Engineer: The target is 2-amino-4-hydroxy-6-hydroxymethyldihydropteridine pyrophosphokinase, a folate pathway enzyme, from Puniceicoccales. Its sequence is MSLKNAYIALGSNLGDRMSHLRASLNELEMSGKIRIEAVSPVYNNPAVGLGNVPDFLNAVACVQTSLSPQELLRRCLSVEAVLGRVRTGQPASRTIDLDLLLYEDVQLDTPSLQLPHPRIEQRDFVARPLMDIAPGLLISGKLIESILSAIPAGRMSLWAETLR

The starting binder, a nanobody numbered sequentially along its chain, is EVQLVESGGGLVQPGGSLRLSCAASDYISSFILVGWYRQAPGKGREFVAAIYGSGSTYYADSVKGRFTISRDNSKNTVYLQMNSLRAEDTAVYYCAALKSMLTRDLYWGQGTQVTVSS

Modelled complex:
């Protein structure tokens, strides 16, 4: 199986958010079938429209993998589940969100998986970190810089800590 | 698709209590948060309360100390206990769930009316 490049969005908005982001990268690598090639800066995003809940932290990782797009999605879901478990028997909790953004030049549009992810063109907290680690990337013929410039700026800010 | 069904609304006198229920079609542990929002006539929706899978809770200042959000995973239901109700609590109450931090789209129920009047 040849290695493929993929991009994964990471998000967390409860508890020790940086710890959750870091743990997700470690869990992704645990099988030996996924290698983290690059990680973007972390961005803080206000929880606009959701109420008095905590802000989000967002980042993007570039990975190399032997997994298919569907297998990679299932691995992301598995990591979310593992990190959400409480060893004392407490109910599972979603502490991390992992979303597949891109997988080579694959185009898919199914109920469970859309590639390229449609939110790349709609969310500055996705497009900006993606541009940070992949300047010059073309997504469906559009340069990532052009995609980002067309998105109305939100209130995200650079977080002081880095993931790797 | 996520479906949320609210119940428990009604007419109540000031100072009274009501308990709202939000039944979910998916396991509520699969959501990042479930919240209650309300909309009075001619106003926008405003946040009331939210609960995370961890049990962490958040409240609007206007309801803190009077309302309690809770969940029962075995019944796949989130509750809003509303005590010491006031006329300004009159609104349609909506349950909403957040499933993705990337999309940040809320899935909304159809709402249940709460009316506080003498």
């Amino acid at each position: 199986m040849s290695l493929k490049n993929a991009y994964i969005a990471l998000g967390s908005n409860l508890g020790d958010r940086m710890s959750h982001l870091r743990a997700s990268l470690n869990e992704l690598e645990m099988s030996g079938k996924i290698r983290i090639e690059a990680v973007s800066p972390v961005y803080n995003n206000p929880a606009v429209g959701l109420g008095n809940v905590p802000d989000f932290l967002n980042a993007v990782a570039c990975v190399q993998t032997s997994l298919s797009p569907q297998e990679l999605l299932r691995r992301c879901l598995s990591v979310e589940a593992v990190l959400g478990r409480v060893r004392t028997g407490q109910p599972a909790s979603r502490t991390i969100d992992l979303d597949l953004l891109l997988y080579e030049d694959v185009q898919l549009d199914t109920p469970s998986l859309q590639l390229p992810h449609p939110r790349i063109e709609q969310r500055d907290f996705v497009a900006r970190p993606l541009m940070d680690i992949a300047p010059g990337l073309l997504i469906s013929g559009k340069l990532i810089e052009s995609i980002l410039s067309a998105i109305p700026a939100g209130r995200m800010s650079l977080w002081a800590e880095t993931l790797r | 698709e996520v479906q949320l069904v609210e119940s428990g609304g009604g007419l109540v006198q000031p100072g009274g209590s009501l308990r709202l229920s939000c039944a979910a079609s998916d396991y509520i542990s699969s959501f990042i948060l479930v919240g209650w929002y309300r909309q009075a006539p001619g106003k926008g929706r405003e946040f009331v309360a939210a609960i995370y899978g961890s049990g962490s809770t958040y409240y609007a200042d206007s309801v803190k100390g009077r309302f309690t959000i809770s969940r029962d995973n075995s019944k796949n239901t989130v509750y809003l206990q509303m005590n010491s109700l006031r006329a300004e609590d009159t609104a349609v109450y909506y349950c909403a769930a957040l499933k993705s931090m990337l999309t940040r789209d809320l899935y909304w129920g159809q709402g249940t009316q709460v009316t506080v009047s003498s």

Where does it sit?

Analyst: Across target strands bearing Phe56 and Asp97, and nearby stretches around Asn13, Val53, Arg94 and Arg119. All structures and binding outcomes here are computed predictions, not laboratory measurements.

Engineer: Each step changes the template, the best design so far. What about Tyr52 to Asp in CDR2, with Leu106 to Thr in CDR3?

Analyst: Predicted affinity falls sharply. Tyr52 hydrogen-bonds to target Asn13 and lies against Leu14, Val53 and Pro54, while Leu106 meets target Leu50. Smaller, polar replacements probably suit these greasy surfaces poorly, but the variant has no reliable placement to inspect.

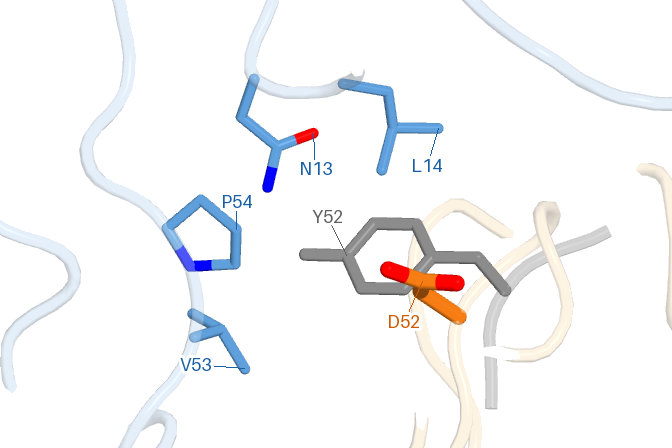
Tyr52 to Asp near target Asn13, Leu14, Val53 and Pro54, with old side chains gray, new orange and target residues blue. The close-ups each come from a single predicted structure, whose polar contacts are dashed; a bond that most other predictions lack is treated as absent in the text.

Engineer: Gly53 to Phe, in CDR2?

Analyst: That is predicted to impair binding. Glycine grazes target Ala92 and Ser93, whereas the ring rests against both and Pro91. Added contact doesn't explain the loss; perhaps the loop needs glycine's flexibility.

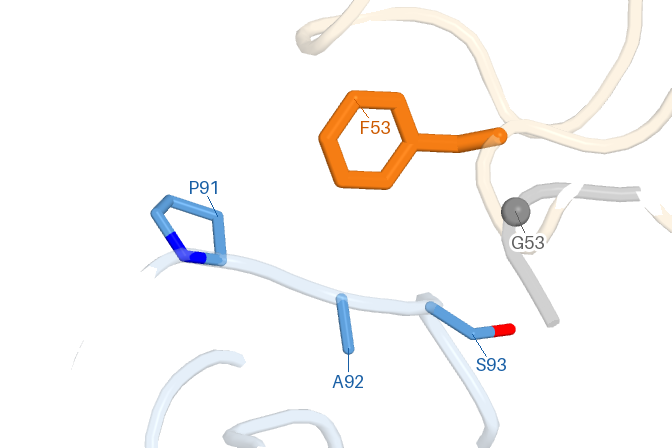
Gly53 to Phe beside target Pro91, Ala92 and Ser93.

Engineer: Leu102 to His and Asp105 to Tyr, in CDR3?

Analyst: Predicted binding is greatly reduced. Leu102 nestles against target Ala9 and Val126, among others, and Asp105 forms salt bridges with target Arg119 and Arg123. The variant's placement is uncertain, and either added polarity or lost charge could be responsible.

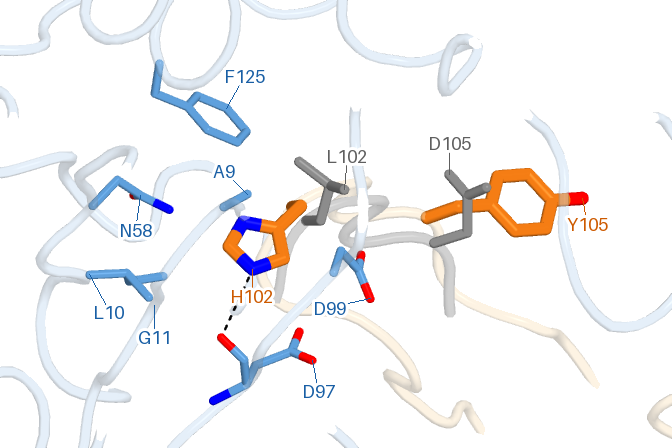
Leu102 to His and Asp105 to Tyr, with target Ala9, Asp97, Asp99 and Phe125.

Engineer: Ser54 to Asn, in CDR2?

Analyst: Predicted affinity rises, so Asn54 joins the template. Both side chains only brush target Leu14 and Ser93. Binder Leu102 gains a backbone hydrogen bond to target Arg123, so the benefit may be indirect.

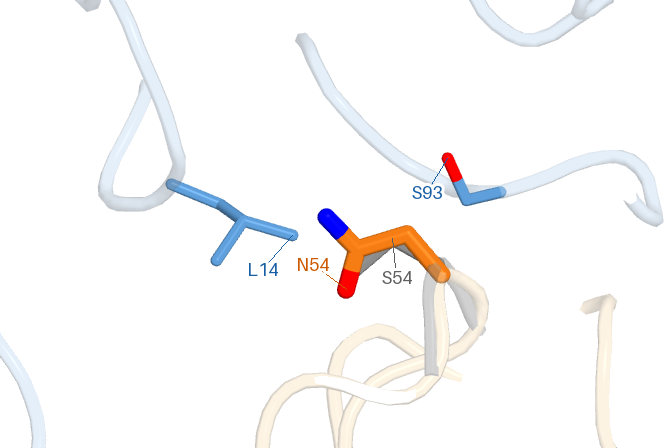
Ser54 to Asn near target Leu14 and Ser93.

Engineer: Ser100 to Thr, in CDR3?

Analyst: This is predicted to destabilize the complex. In this template serine skims target Asp97 and Asp99; threonine skims Arg94 and Asp97. Binder Leu102 loses its backbone hydrogen bond to Asp97, suggesting that the branched side chain shifts the loop.

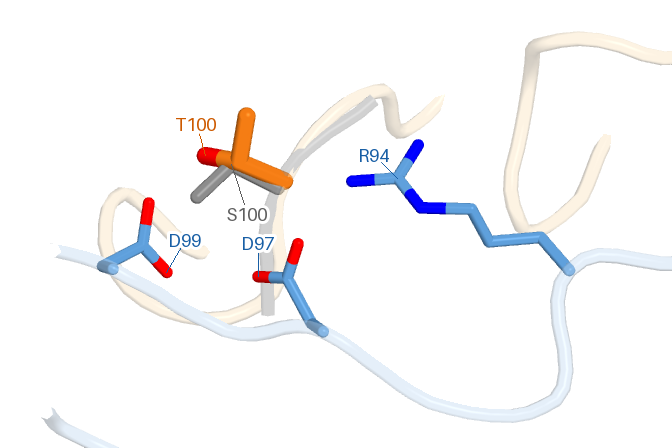
Ser100 to Thr near target Arg94, Asp97 and Asp99.

Engineer: Leu102 to Ile with Arg104 to Leu, also in CDR3?

Analyst: The pair is predicted to improve binding, and both carry forward. Ile102 settles against target Ala9 and Leu10, giving up leucine's backbone hydrogen bonds and its contact with His117, Arg119 and Val126. Leu104 drops arginine's hydrogen bonds but stays against target Phe56 and Phe125, plausible partners for a nonpolar residue. Binder Met101 also gains a backbone bond to target Asn58. Neither change can be credited alone.

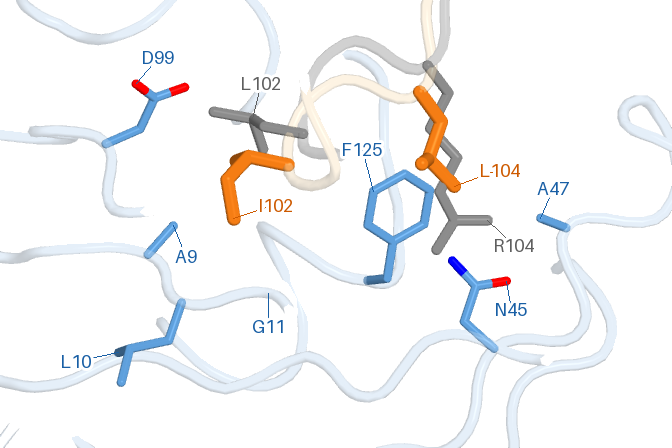
Leu102 to Ile and Arg104 to Leu, with target Ala9, Leu10 and Phe125.

Engineer: Tyr52 and Tyr58, both in CDR2, each to Phe?

Analyst: Predicted binding is essentially unchanged, so the tyrosines stay. Phe52 loses the hydrogen bond to target Asn13 but keeps the same neighbors. Phe58 still covers target Val53 and Pro54, and adds Leu14. The rings seem to matter more than their hydroxyls.

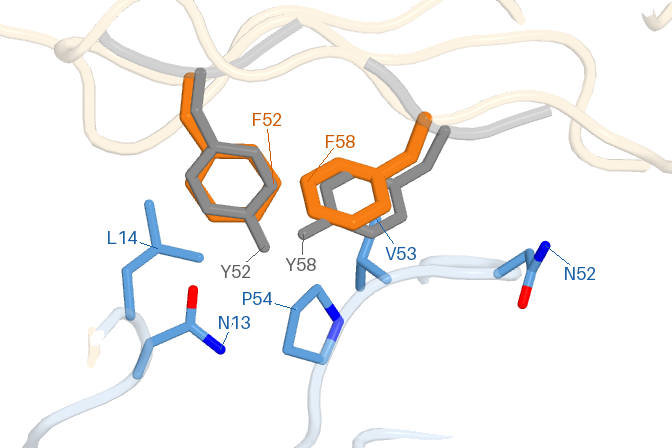
Tyr52 and Tyr58 to Phe, beside target Asn13, Leu14, Val53 and Pro54.

Engineer: Tyr52 to Ser?

Analyst: That variant is predicted to bind worse. Serine reaches only target Leu14, leaving Asn13, Val53 and Pro54. It is probably too short to replace the ring.

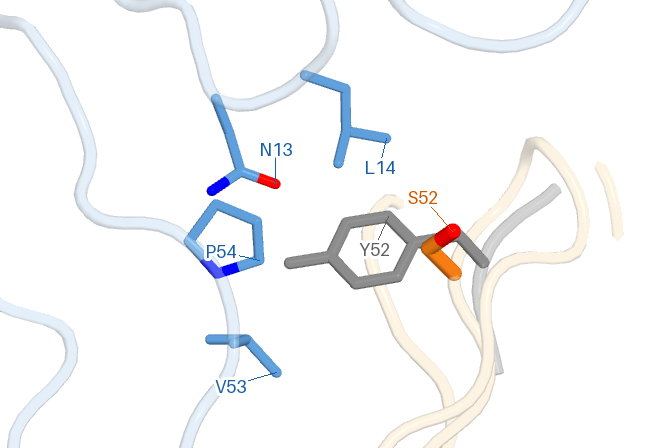
Tyr52 to Ser near target Asn13, Leu14, Val53 and Pro54.

Engineer: Ala50 to Val, in CDR2, with Tyr52 to Arg?

Analyst: Predicted affinity falls steeply. Alanine lightly touches target Val53, while valine finds no consistent partner. Arg52 only grazes target Asn52, Val53 and Pro54, and binder Tyr58 loses its hold on the latter two. Either change might unsettle this largely nonpolar patch.

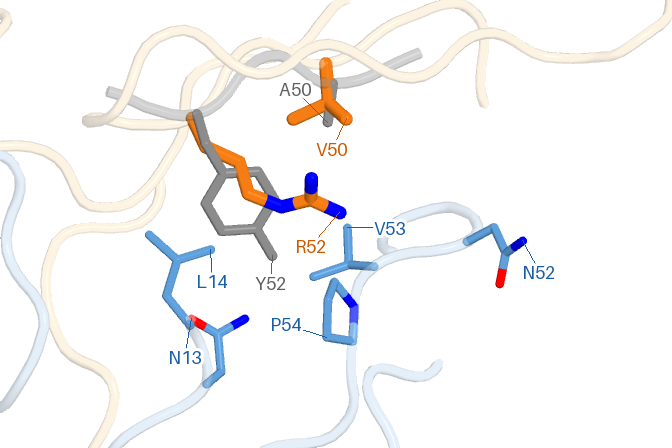
Ala50 to Val and Tyr52 to Arg, near target Asn52, Val53 and Pro54.

Engineer: Tyr52 to His, with Leu98 to Phe in CDR3?

Analyst: Together they are predicted to impair binding severely. His52 keeps the hydrogen bond to target Asn13 but leaves Val53 and Pro54. Binder residue 98 trades target Phe56 for Leu50, and binder Tyr59 loses its backbone bond to target Asn52. Keeping the Asn13 bond appears insufficient.

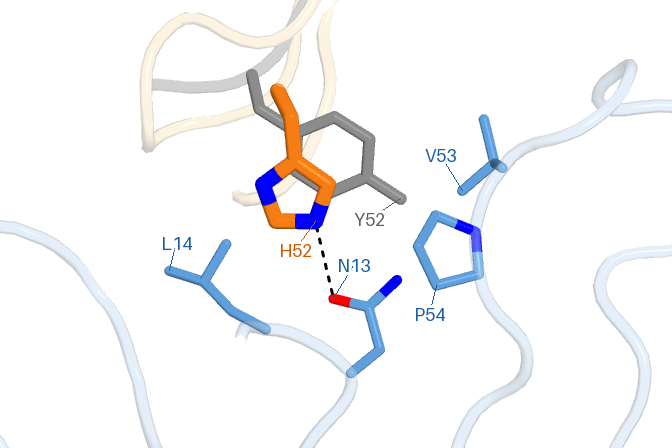
Tyr52 to His near target Asn13, Leu14, Val53 and Pro54.

Engineer: Ala50 to Ser with Asp105 to Asn?

Analyst: Predicted binding is reduced. Serine, like alanine, scarcely meets target Val53. Neutral Asn105 forfeits the salt bridges to target Arg119 and Arg123, the likelier cause, though it isn't isolated.

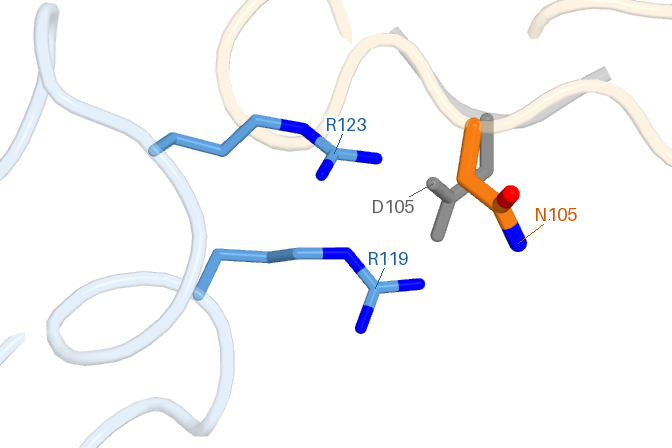
Asp105 to Asn beside target Arg119 and Arg123.

Engineer: Tyr58 to His, with Met101 to Ala in CDR3?

Analyst: The design is predicted to bind far worse. His58 gives up target Val53 and hydrogen-bonds to the backbone of target Asn52. Ala101 keeps methionine's backbone bonds but no longer reaches target Ser12, Asn13 or Arg94, probably leaving a gap. Both may contribute.

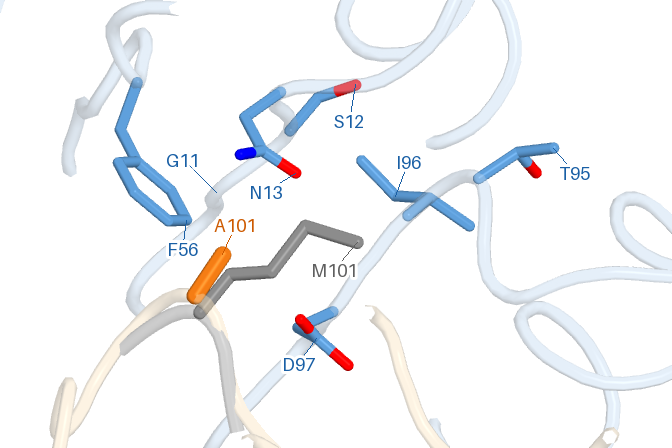
Met101 to Ala among target Gly11, Ser12, Asn13, Phe56 and Asp97.

Engineer: Tyr52 to Trp with Tyr58 to Phe?

Analyst: Predicted affinity falls a long way. Trp52 keeps tyrosine's neighbors without the bond to target Asn13, while Phe58 shifts from target Val53 to Asn52. Since Phe58 is tolerated alongside Phe52, tryptophan's bulk is the likely problem.

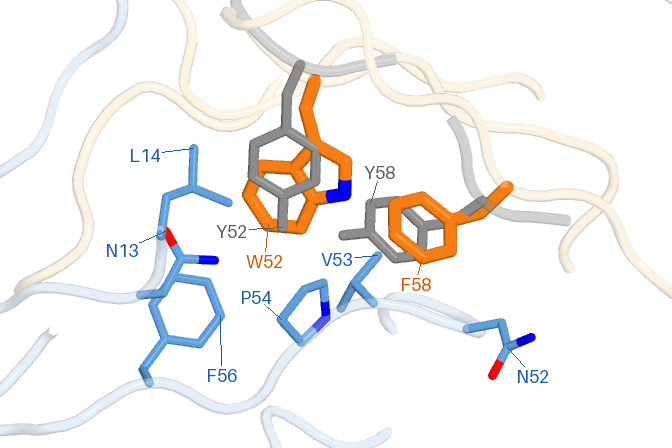
Tyr52 to Trp and Tyr58 to Phe, near target Asn13, Asn52, Val53 and Pro54.

Engineer: Ile32 to Leu and Leu33 to Phe, in CDR1?

Analyst: These are predicted to stabilize the complex, and both enter the template. Binder residue 32 moves from target Arg94 to Asn13 and Phe56. Phe33 presses on target Val53, which leucine hardly reaches. Snugger nonpolar packing may explain the pair's gain.

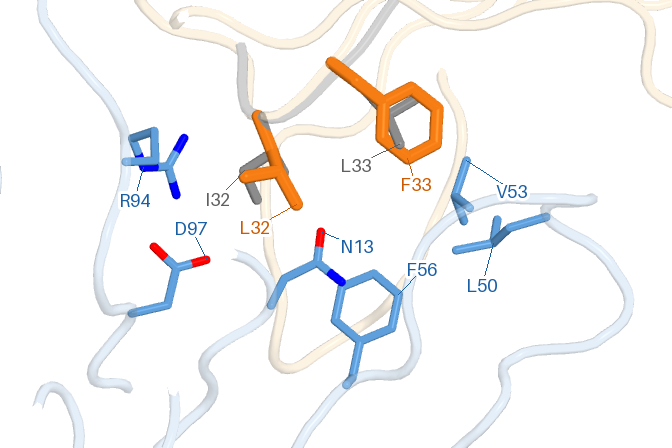
Ile32 to Leu and Leu33 to Phe, with target Asn13, Val53, Phe56 and Arg94.

Engineer: Tyr52 to Arg with Tyr59 to Phe, in CDR2?

Analyst: Predicted binding is much reduced. Arg52 hydrogen-bonds to target Asn13, Ser93 and the Arg94 backbone, but abandons Val53 and Pro54. Phe59 loses tyrosine's backbone bond to target Asn52. The new polar contacts apparently cannot offset these losses.

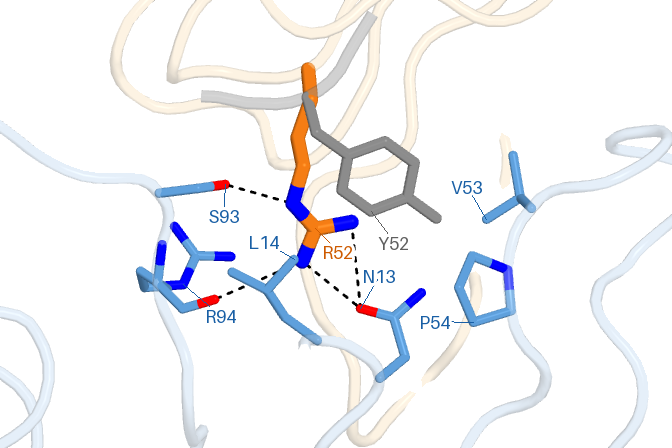
Tyr52 to Arg near target Asn13, Val53, Pro54, Ser93 and Arg94.

Engineer: Which design comes out best?

Analyst: The one carrying Leu32, Phe33, Asn54, Ile102 and Leu104. It is predicted to bind far better than the start, with a confidently modelled interface: EVQLVESGGGLVQPGGSLRLSCAASDYISSFLFVGWYRQAPGKGREFVAAIYGNGSTYYADSVKGRFTISRDNSKNTVYLQMNSLRAEDTAVYYCAALKSMITLDLYWGQGTQVTVSS

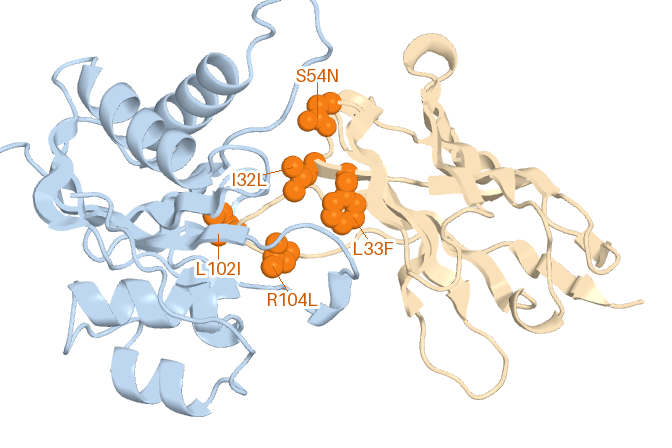
The final complex, target pale blue and binder pale orange, with changed side chains as orange spheres.

Engineer: So what does this target want?

Analyst: The predictions favor nonpolar packing supported by backbone hydrogen bonds. In CDR3, that means long Met101 against target Gly11 to Asn13, Ile102 against Ala9 and Leu10, and Leu104 against Phe56 and Phe125, with a negative charge at binder position 105 facing target Arg119 and Arg123. Target Val53 and Pro54 suit Tyr or Phe at binder positions 52 and 58, helped by Phe33, while binder Leu32 meets target Phe56. Binder Asn54 is favored, perhaps indirectly.

The predictions discourage enlarging binder Gly53 or Ser100, and putting small, charged, histidine or tryptophan side chains at binder position 52. Much of this rests on paired changes, so individual contributions remain uncertain.